Side-chain changes in a minibinder against UPF0201 protein DRN14_06465

The site on UPF0201 protein DRN14_06465, from Candidatus Thermoplasmatota, posed a problem of mixed chemistry. One loop set tryptophan and proline beside threonine and acidic residues, a second offered proline and leucine, and nearby helices carried both charged and nonpolar groups. A binder had to cover the greasy patches without stranding polar groups away from water.

The target sequence, possibly one domain of the protein, was: MKMCMVKIRIRAPLWPTEDPRAVEEAIRNIFPDAVIRVGEGYVEGVSESLENLRELLRRERIRDAVREALRRCVRGDRIVFEFNKQAATVGRFSLGVGNVPLGDVEVEISGADPEEIIEYLTGKEKAKEKRSDYV

The starting minibinder, 86 residues long, was: GKEKAFKKFLKALKELYKSIKDKEVKKEIKEIYDKLKKNGPNYIKSKDFAKKMSKLNKLAFKKYGYTEPLNKLQKILHKSFYRPVQ

All structures and binding effects described here were computed, and none was measured. Each trial changed the parent sequence, meaning the best binder up to that point, and was compared with it.

Trial 1 changed asparagine 71 to aspartate and glutamine 74 to lysine in the binder's fifth helix. Asn71 had grazed target Pro101, and Gln74 had rested against target Pro101 and Leu102. Incorporating the pair was predicted to reduce affinity sharply. The variant could not be placed reliably on the target. New charges beside a nonpolar loop may have been costly to shield from water, though the trial did not separate the two changes.

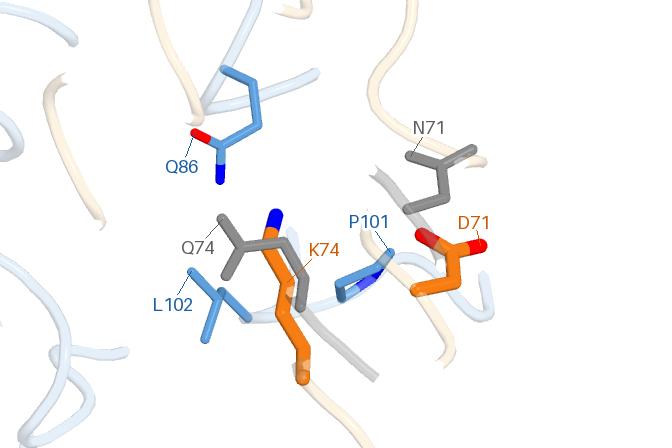
Asparagine 71 to aspartate and glutamine 74 to lysine near target Gln86, Pro101 and Leu102, with old side chains gray, new ones orange and target residues blue. These views use one predicted model apiece and draw its polar contacts as dashes; the text follows the consensus of the predictions, so the two can differ.

Trial 2 changed alanine 50 to tryptophan and phenylalanine 61 to glutamate in the fourth helix. Ala50 had lain against target Thr17 and Glu18, and Phe61 against target Gln86, Ala87 and Val90. The variant's predicted affinity fell far below that of the parent sequence. No dependable binding geometry emerged. Either crowding by the indole or a carboxylate on a largely nonpolar patch could have been responsible.

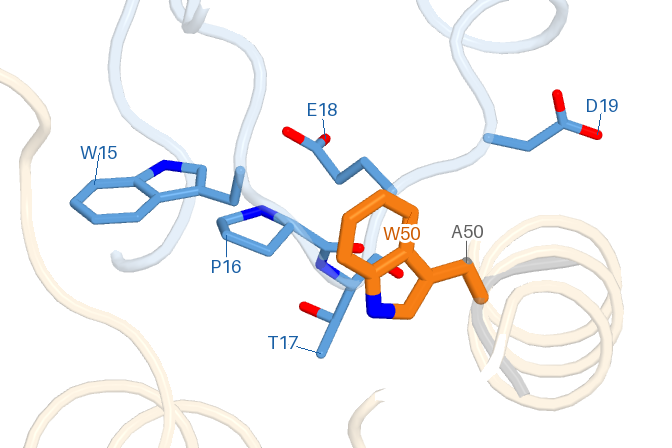
Alanine 50 to tryptophan, overlaid on the earlier pose, beside target Trp15 through Asp19.

Trial 3 changed lysine 58 to isoleucine and phenylalanine 61 to leucine. Lys58 had formed a salt bridge with target Glu25, while Phe61 had covered target Gln86, Ala87 and Val90. Set against the parent sequence, the variant was predicted to bind more weakly. Ile58 only brushed target Thr89 and Val90, and Leu61 kept Gln86 and Val90 but missed Ala87. Binder Gln74 gained a hydrogen bond to target Thr17, while binder Tyr66 lost one to target Asn84. The missing salt bridge and reduced nonpolar coverage were both plausible costs.

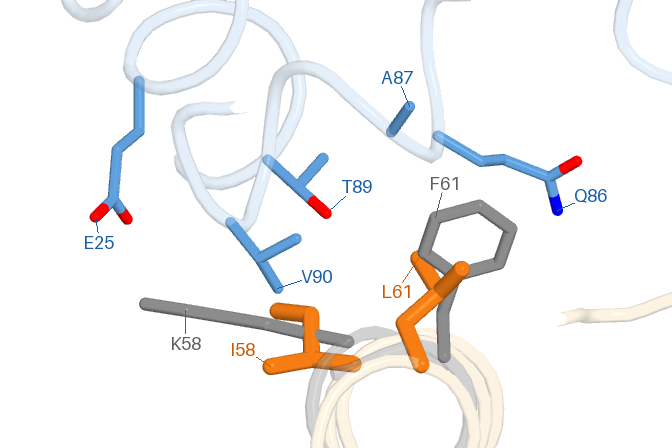
Lysine 58 to isoleucine and phenylalanine 61 to leucine, with target Glu25, Gln86, Ala87, Thr89 and Val90.

Trial 4 changed serine 54 to valine in the fourth helix, where the serine had hydrogen-bonded to the backbone of target Asp19. The computed effect on binding was a large impairment. The model gave no trustworthy complex. Valine lacks the hydroxyl and adds a branch close to the helix, so the position probably needed a small polar group.

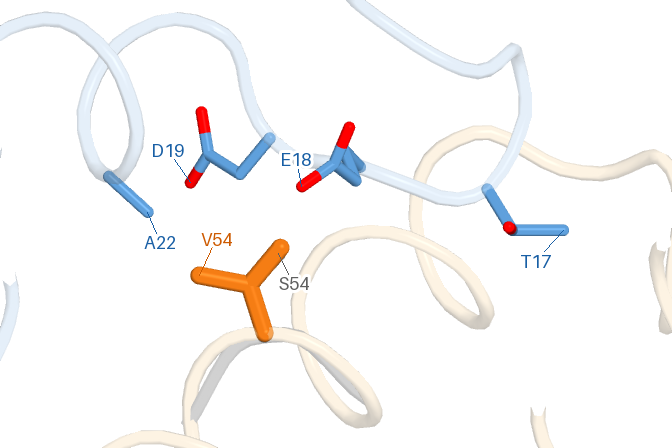
Serine 54 to valine, overlaid on the earlier pose, with target Thr17, Glu18, Asp19 and Ala22.

Trial 5 changed methionine 53 to glutamate and phenylalanine 61 to tyrosine. Met53 had lightly touched target Thr17, and Phe61 had sat on the target patch around Ala87. Incorporating both was expected to lower affinity greatly. The binder's placement became uncertain. Both changes made nonpolar side chains more polar, which may have disturbed the interface or the binder's own packing.

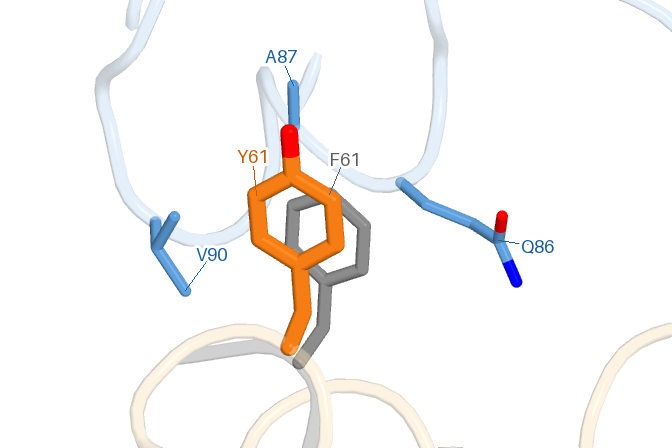
Phenylalanine 61 to tyrosine, with target Gln86, Ala87 and Val90.

Trial 6 changed aspartate 48 to serine and alanine 50 to arginine. Asp48 had made no lasting target contact, whereas Ala50 had met target Thr17 and Glu18. Predicted affinity dropped steeply relative to the parent sequence. No reliable arrangement was found. Although arginine could in principle pair with the nearby acids, its bulk may not have fitted, and a cost from losing Asp48 could not be excluded.

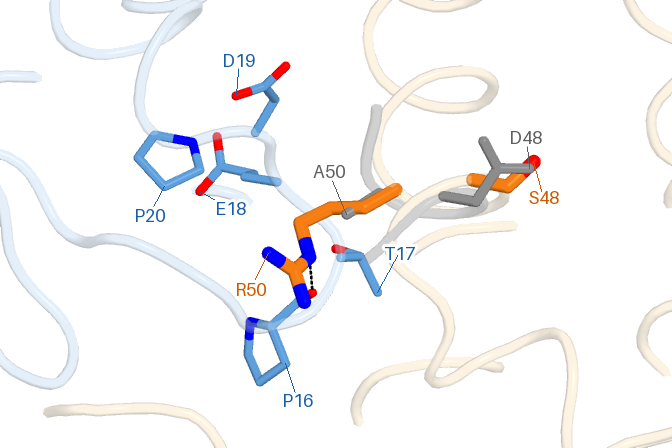
Aspartate 48 to serine and alanine 50 to arginine, with target Pro16 through Pro20.

Trial 7 changed valine 85 to proline in the binder's C-terminal loop, where the valine had no persistent contact with the target. Compared with the parent sequence, the variant was predicted to bind more tightly. Pro85 settled against target Gly41. Proline restricts the backbone, and following binder Pro84 it may have held the tail in a shape suited to the surface. This variant became the parent sequence.

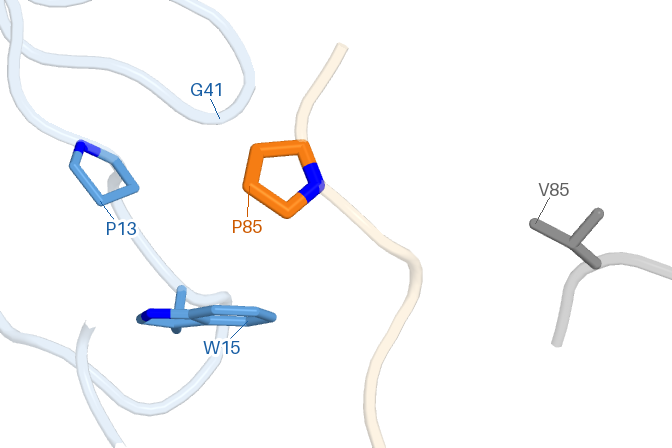
Valine 85 to proline, with the old binder overlaid on the new pose, near target Pro13, Trp15 and Gly41.

Trial 8 changed histidine 78 to glutamine in the fifth helix and tyrosine 82 to phenylalanine in the loop beyond it. His78 had touched target Trp15, Pro101 and Leu102 and hydrogen-bonded to the Pro101 backbone. Tyr82 had lain on target Trp15 and Pro16. For binding, the pair was a predicted improvement. Gln78 kept the backbone bond and the Trp15 and Pro101 contacts, while Phe82 reached Thr17 as well as Trp15 and Pro16.

Elsewhere, binder Thr67 met target Gln86, binder Lys75 met target Pro101, and binder Gln74 hydrogen-bonded to target Thr17. Binder Phe49 left target Thr17, and binder Tyr66 left target Asn84 and Val100. A flexible amide and a ring without a hydroxyl may have let the binder seat better, but neither change could be credited alone. Both were carried into the parent sequence.

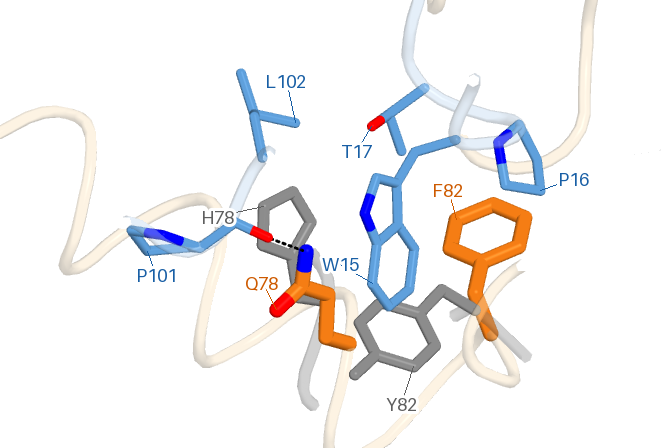
Histidine 78 to glutamine and tyrosine 82 to phenylalanine, with target Trp15, Pro16, Thr17, Pro101 and Leu102.

Trial 9 changed asparagine 71 to aspartate and arginine 83 to lysine. Asn71 had rested on target Pro101, and Arg83, in the tail, had skimmed target Trp15. Incorporating these was predicted to leave affinity about the same, so the parent sequence stayed. Both new residues kept the old contacts. Tolerance of Asp71 pointed to Lys74 as the likelier cause of the loss in trial 1, although the parent sequence had since changed.

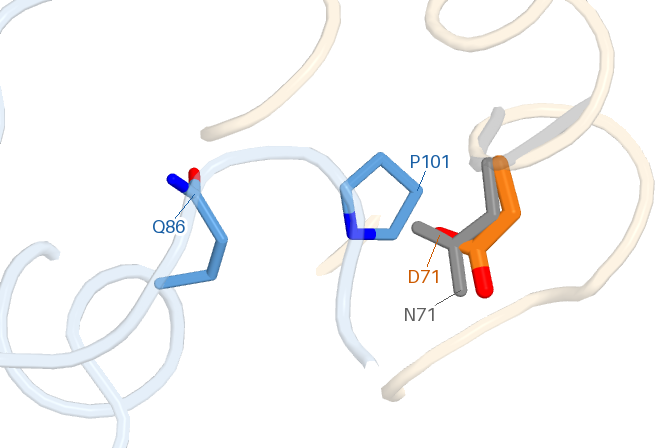
Asparagine 71 to aspartate, with target Gln86 and Pro101.

Trial 10 changed threonine 67 to asparagine in the loop between the fourth and fifth helices. Thr67 had leaned on target Gln86. The variant's modelled affinity decreased relative to the parent sequence. Asn67 made no stable contact, binder Lys75 lost target Pro101, and binder Phe82 lost target Trp15. The compact, branched threonine may have helped position the following helix, which would explain the distant losses.

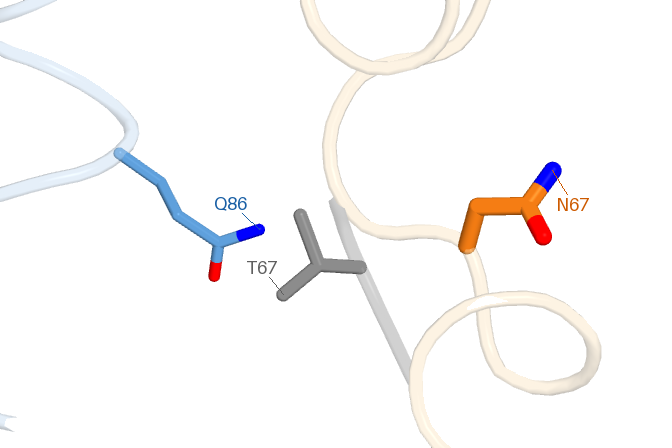
Threonine 67 to asparagine, with target Gln86.

Trial 11 changed arginine 83 to lysine alone, at a position that had only glanced off target Trp15. Variant and parent sequence were predicted to bind about equally, and the change was not kept. Lys83 made the same faint contact, suggesting that the guanidinium group had no special role.

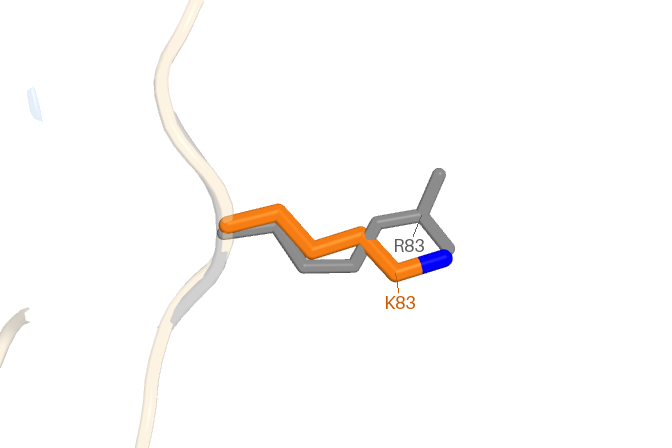
Arginine 83 to lysine, with no target residue near enough to be drawn.

Trial 12 changed arginine 83 to histidine, again at the edge of target Trp15. The computed effect on binding was roughly neutral, and Arg83 stayed. His83 had no sustained target contact. Apparently neither the light touch nor a full positive charge mattered much here.

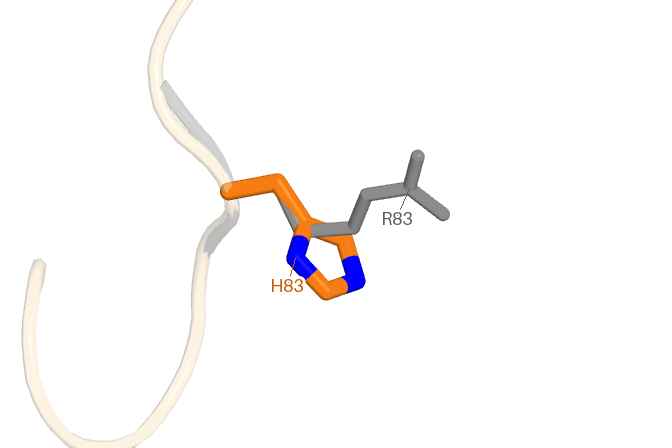
Arginine 83 to histidine, with no target residue within drawing range.

Trial 13 changed serine 54 to histidine and proline 84 to valine. Ser54 had nestled against target Asp19 and bonded to its backbone, and Pro84 had lain on target Trp15. Incorporating the two was predicted to weaken binding severely. The complex could not be modelled with confidence. Histidine can hydrogen-bond but was probably too large for the serine's place, and valine may also have loosened the tail.

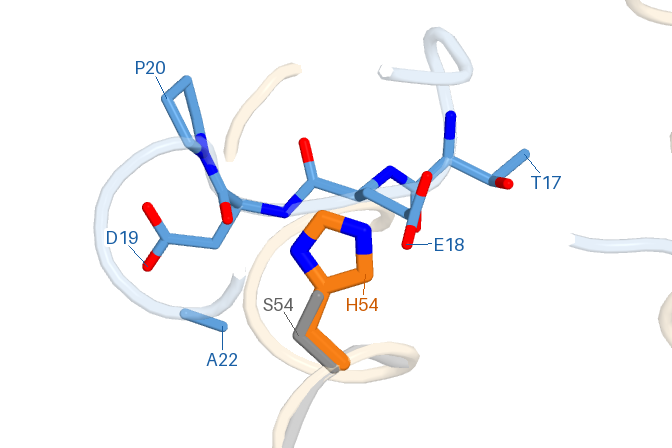
Serine 54 to histidine, overlaid on the earlier pose, with target Thr17 through Pro20 and Ala22.

Trial 14 changed alanine 50 to methionine, where the alanine's methyl group had abutted target Thr17 and Glu18. The variant's expected affinity was far lower than that of the parent sequence. No well-defined binding mode remained. This single change, consistent with the tryptophan and arginine variants, suggested that the helix approached the target loop too closely for even a flexible, uncharged long side chain.

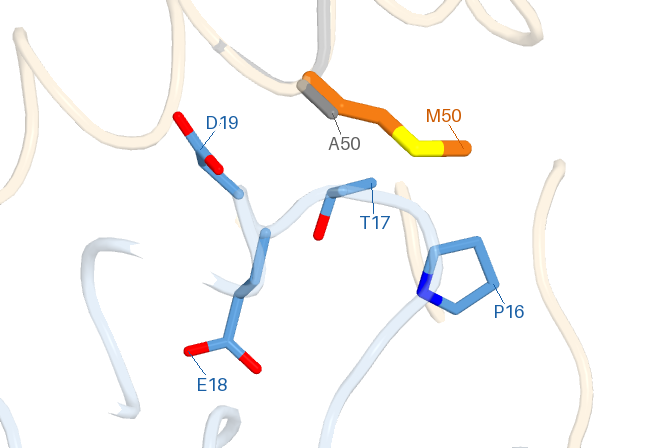
Alanine 50 to methionine, overlaid on the earlier pose, with target Pro16 through Asp19.

Trial 15 changed arginine 83 to tryptophan and proline 84 to leucine. Arg83 had been marginal to target Trp15, while Pro84 had pressed against it. Next to the parent sequence, the variant was predicted to bind much more weakly. Neither new residue held a target contact. Binder Phe82 lost target Pro16 and Thr17, and binder Pro85 lost target Leu14. The tail had probably shifted for want of the rigid proline, although the bulky tryptophan could have contributed.

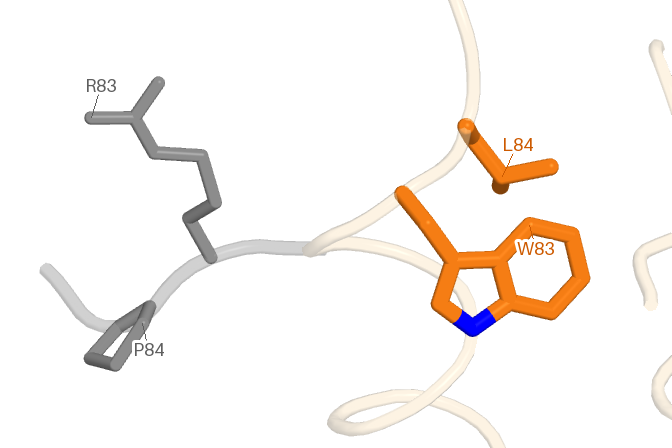
Arginine 83 to tryptophan and proline 84 to leucine, with the old binder overlaid on the new pose and no target residue close enough to draw.

Trial 16 changed phenylalanine 82 to methionine. The ring had spanned target Trp15, Pro16 and Thr17. For binding, the change was a predicted impairment. Met82 retained Pro16 and Thr17 but not Trp15, and binder Phe49 gained contact with target Thr17 as binder Leu77 lost it. A flat aromatic ring seemed to cover this loop better than a flexible chain.

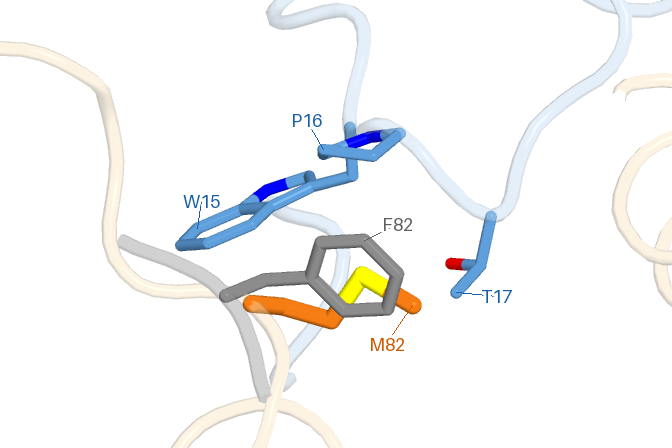
Phenylalanine 82 to methionine, with target Trp15, Pro16 and Thr17.

Trial 17 changed lysine 75 to leucine in the fifth helix, where the lysine had lain alongside target Pro101. Incorporating leucine was predicted to make little difference to affinity, and it was not adopted. Leu75 met the same proline, so the lysine's hydrocarbon stem had probably already supplied what that contact needed.

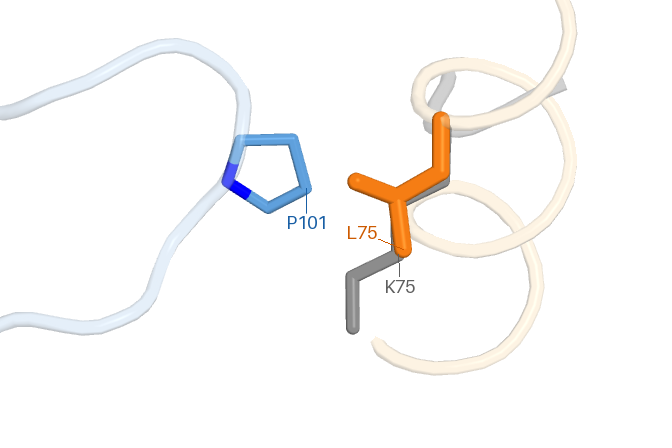
Lysine 75 to leucine, with target Pro101.

Trial 18 changed serine 54 to asparagine and asparagine 57 to serine. Ser54 had bonded to the backbone of target Asp19, and Asn57 had made slight contact with target Gln86 and Leu102. Computed affinity fell a long way below that of the parent sequence. The variant found no convincing position on the target. As with valine and histidine, extra bulk at position 54 was a likely cause, though Ser57 was not tested alone.

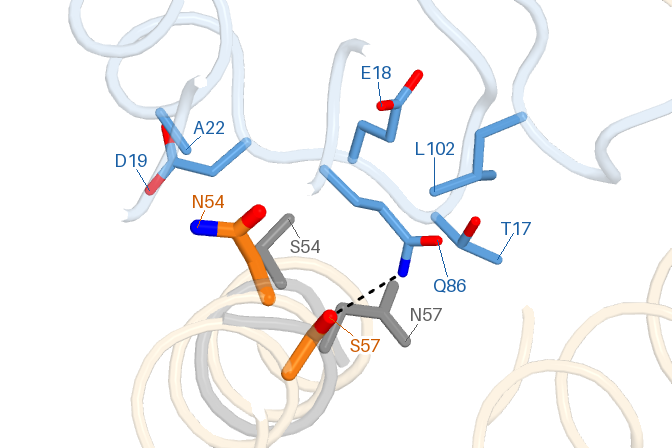
Serine 54 to asparagine and asparagine 57 to serine, with target Thr17, Glu18, Asp19, Ala22, Gln86 and Leu102.

The best design overall came from trial 8 and carried valine 85 to proline, histidine 78 to glutamine and tyrosine 82 to phenylalanine. It was predicted to bind far better than the starting design, with a confidently modelled interface.

Its sequence was: GKEKAFKKFLKALKELYKSIKDKEVKKEIKEIYDKLKKNGPNYIKSKDFAKKMSKLNKLAFKKYGYTEPLNKLQKILQKSFFRPPQ

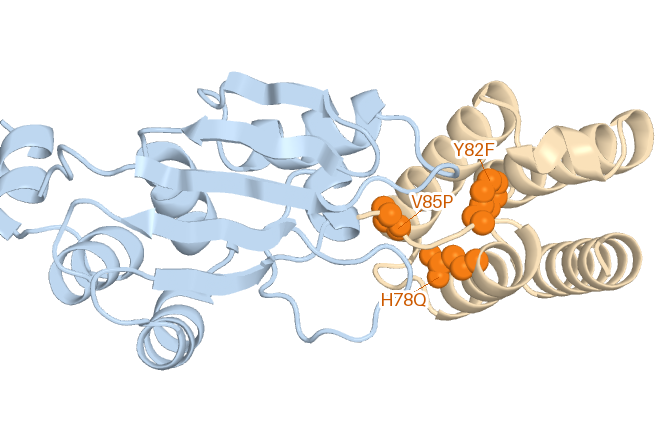
The whole final complex, with the target pale blue, the binder pale orange and side chains that differ from the start as orange spheres.

Against the target loop from Thr17 to Asp19, the predictions favored small binder residues: alanine at 50, and serine at 54 to hydrogen-bond to the backbone. Further along that helix they favored keeping Lys58 opposite target Glu25 and Phe61 on target Gln86, Ala87 and Val90, though these were only changed in pairs. Binder Thr67 was preferred to asparagine beside target Gln86.

Around target Trp15 and Pro101, the predictions favored neutral amides at binder positions 74 and 78, bonding to target Thr17 and the Pro101 backbone respectively, although neither was tested alone. They also favored phenylalanine at 82 and prolines at 84 and 85, laying the tail along target Leu14, Trp15 and Gly41. Binder positions 71, 75 and 83 tolerated modest substitutions without predicted gain. The changes to avoid were added bulk at 50 or 54, loss of the ring at 82 and, less certainly, a positive charge at 74 or replacement of Phe61 or Pro84.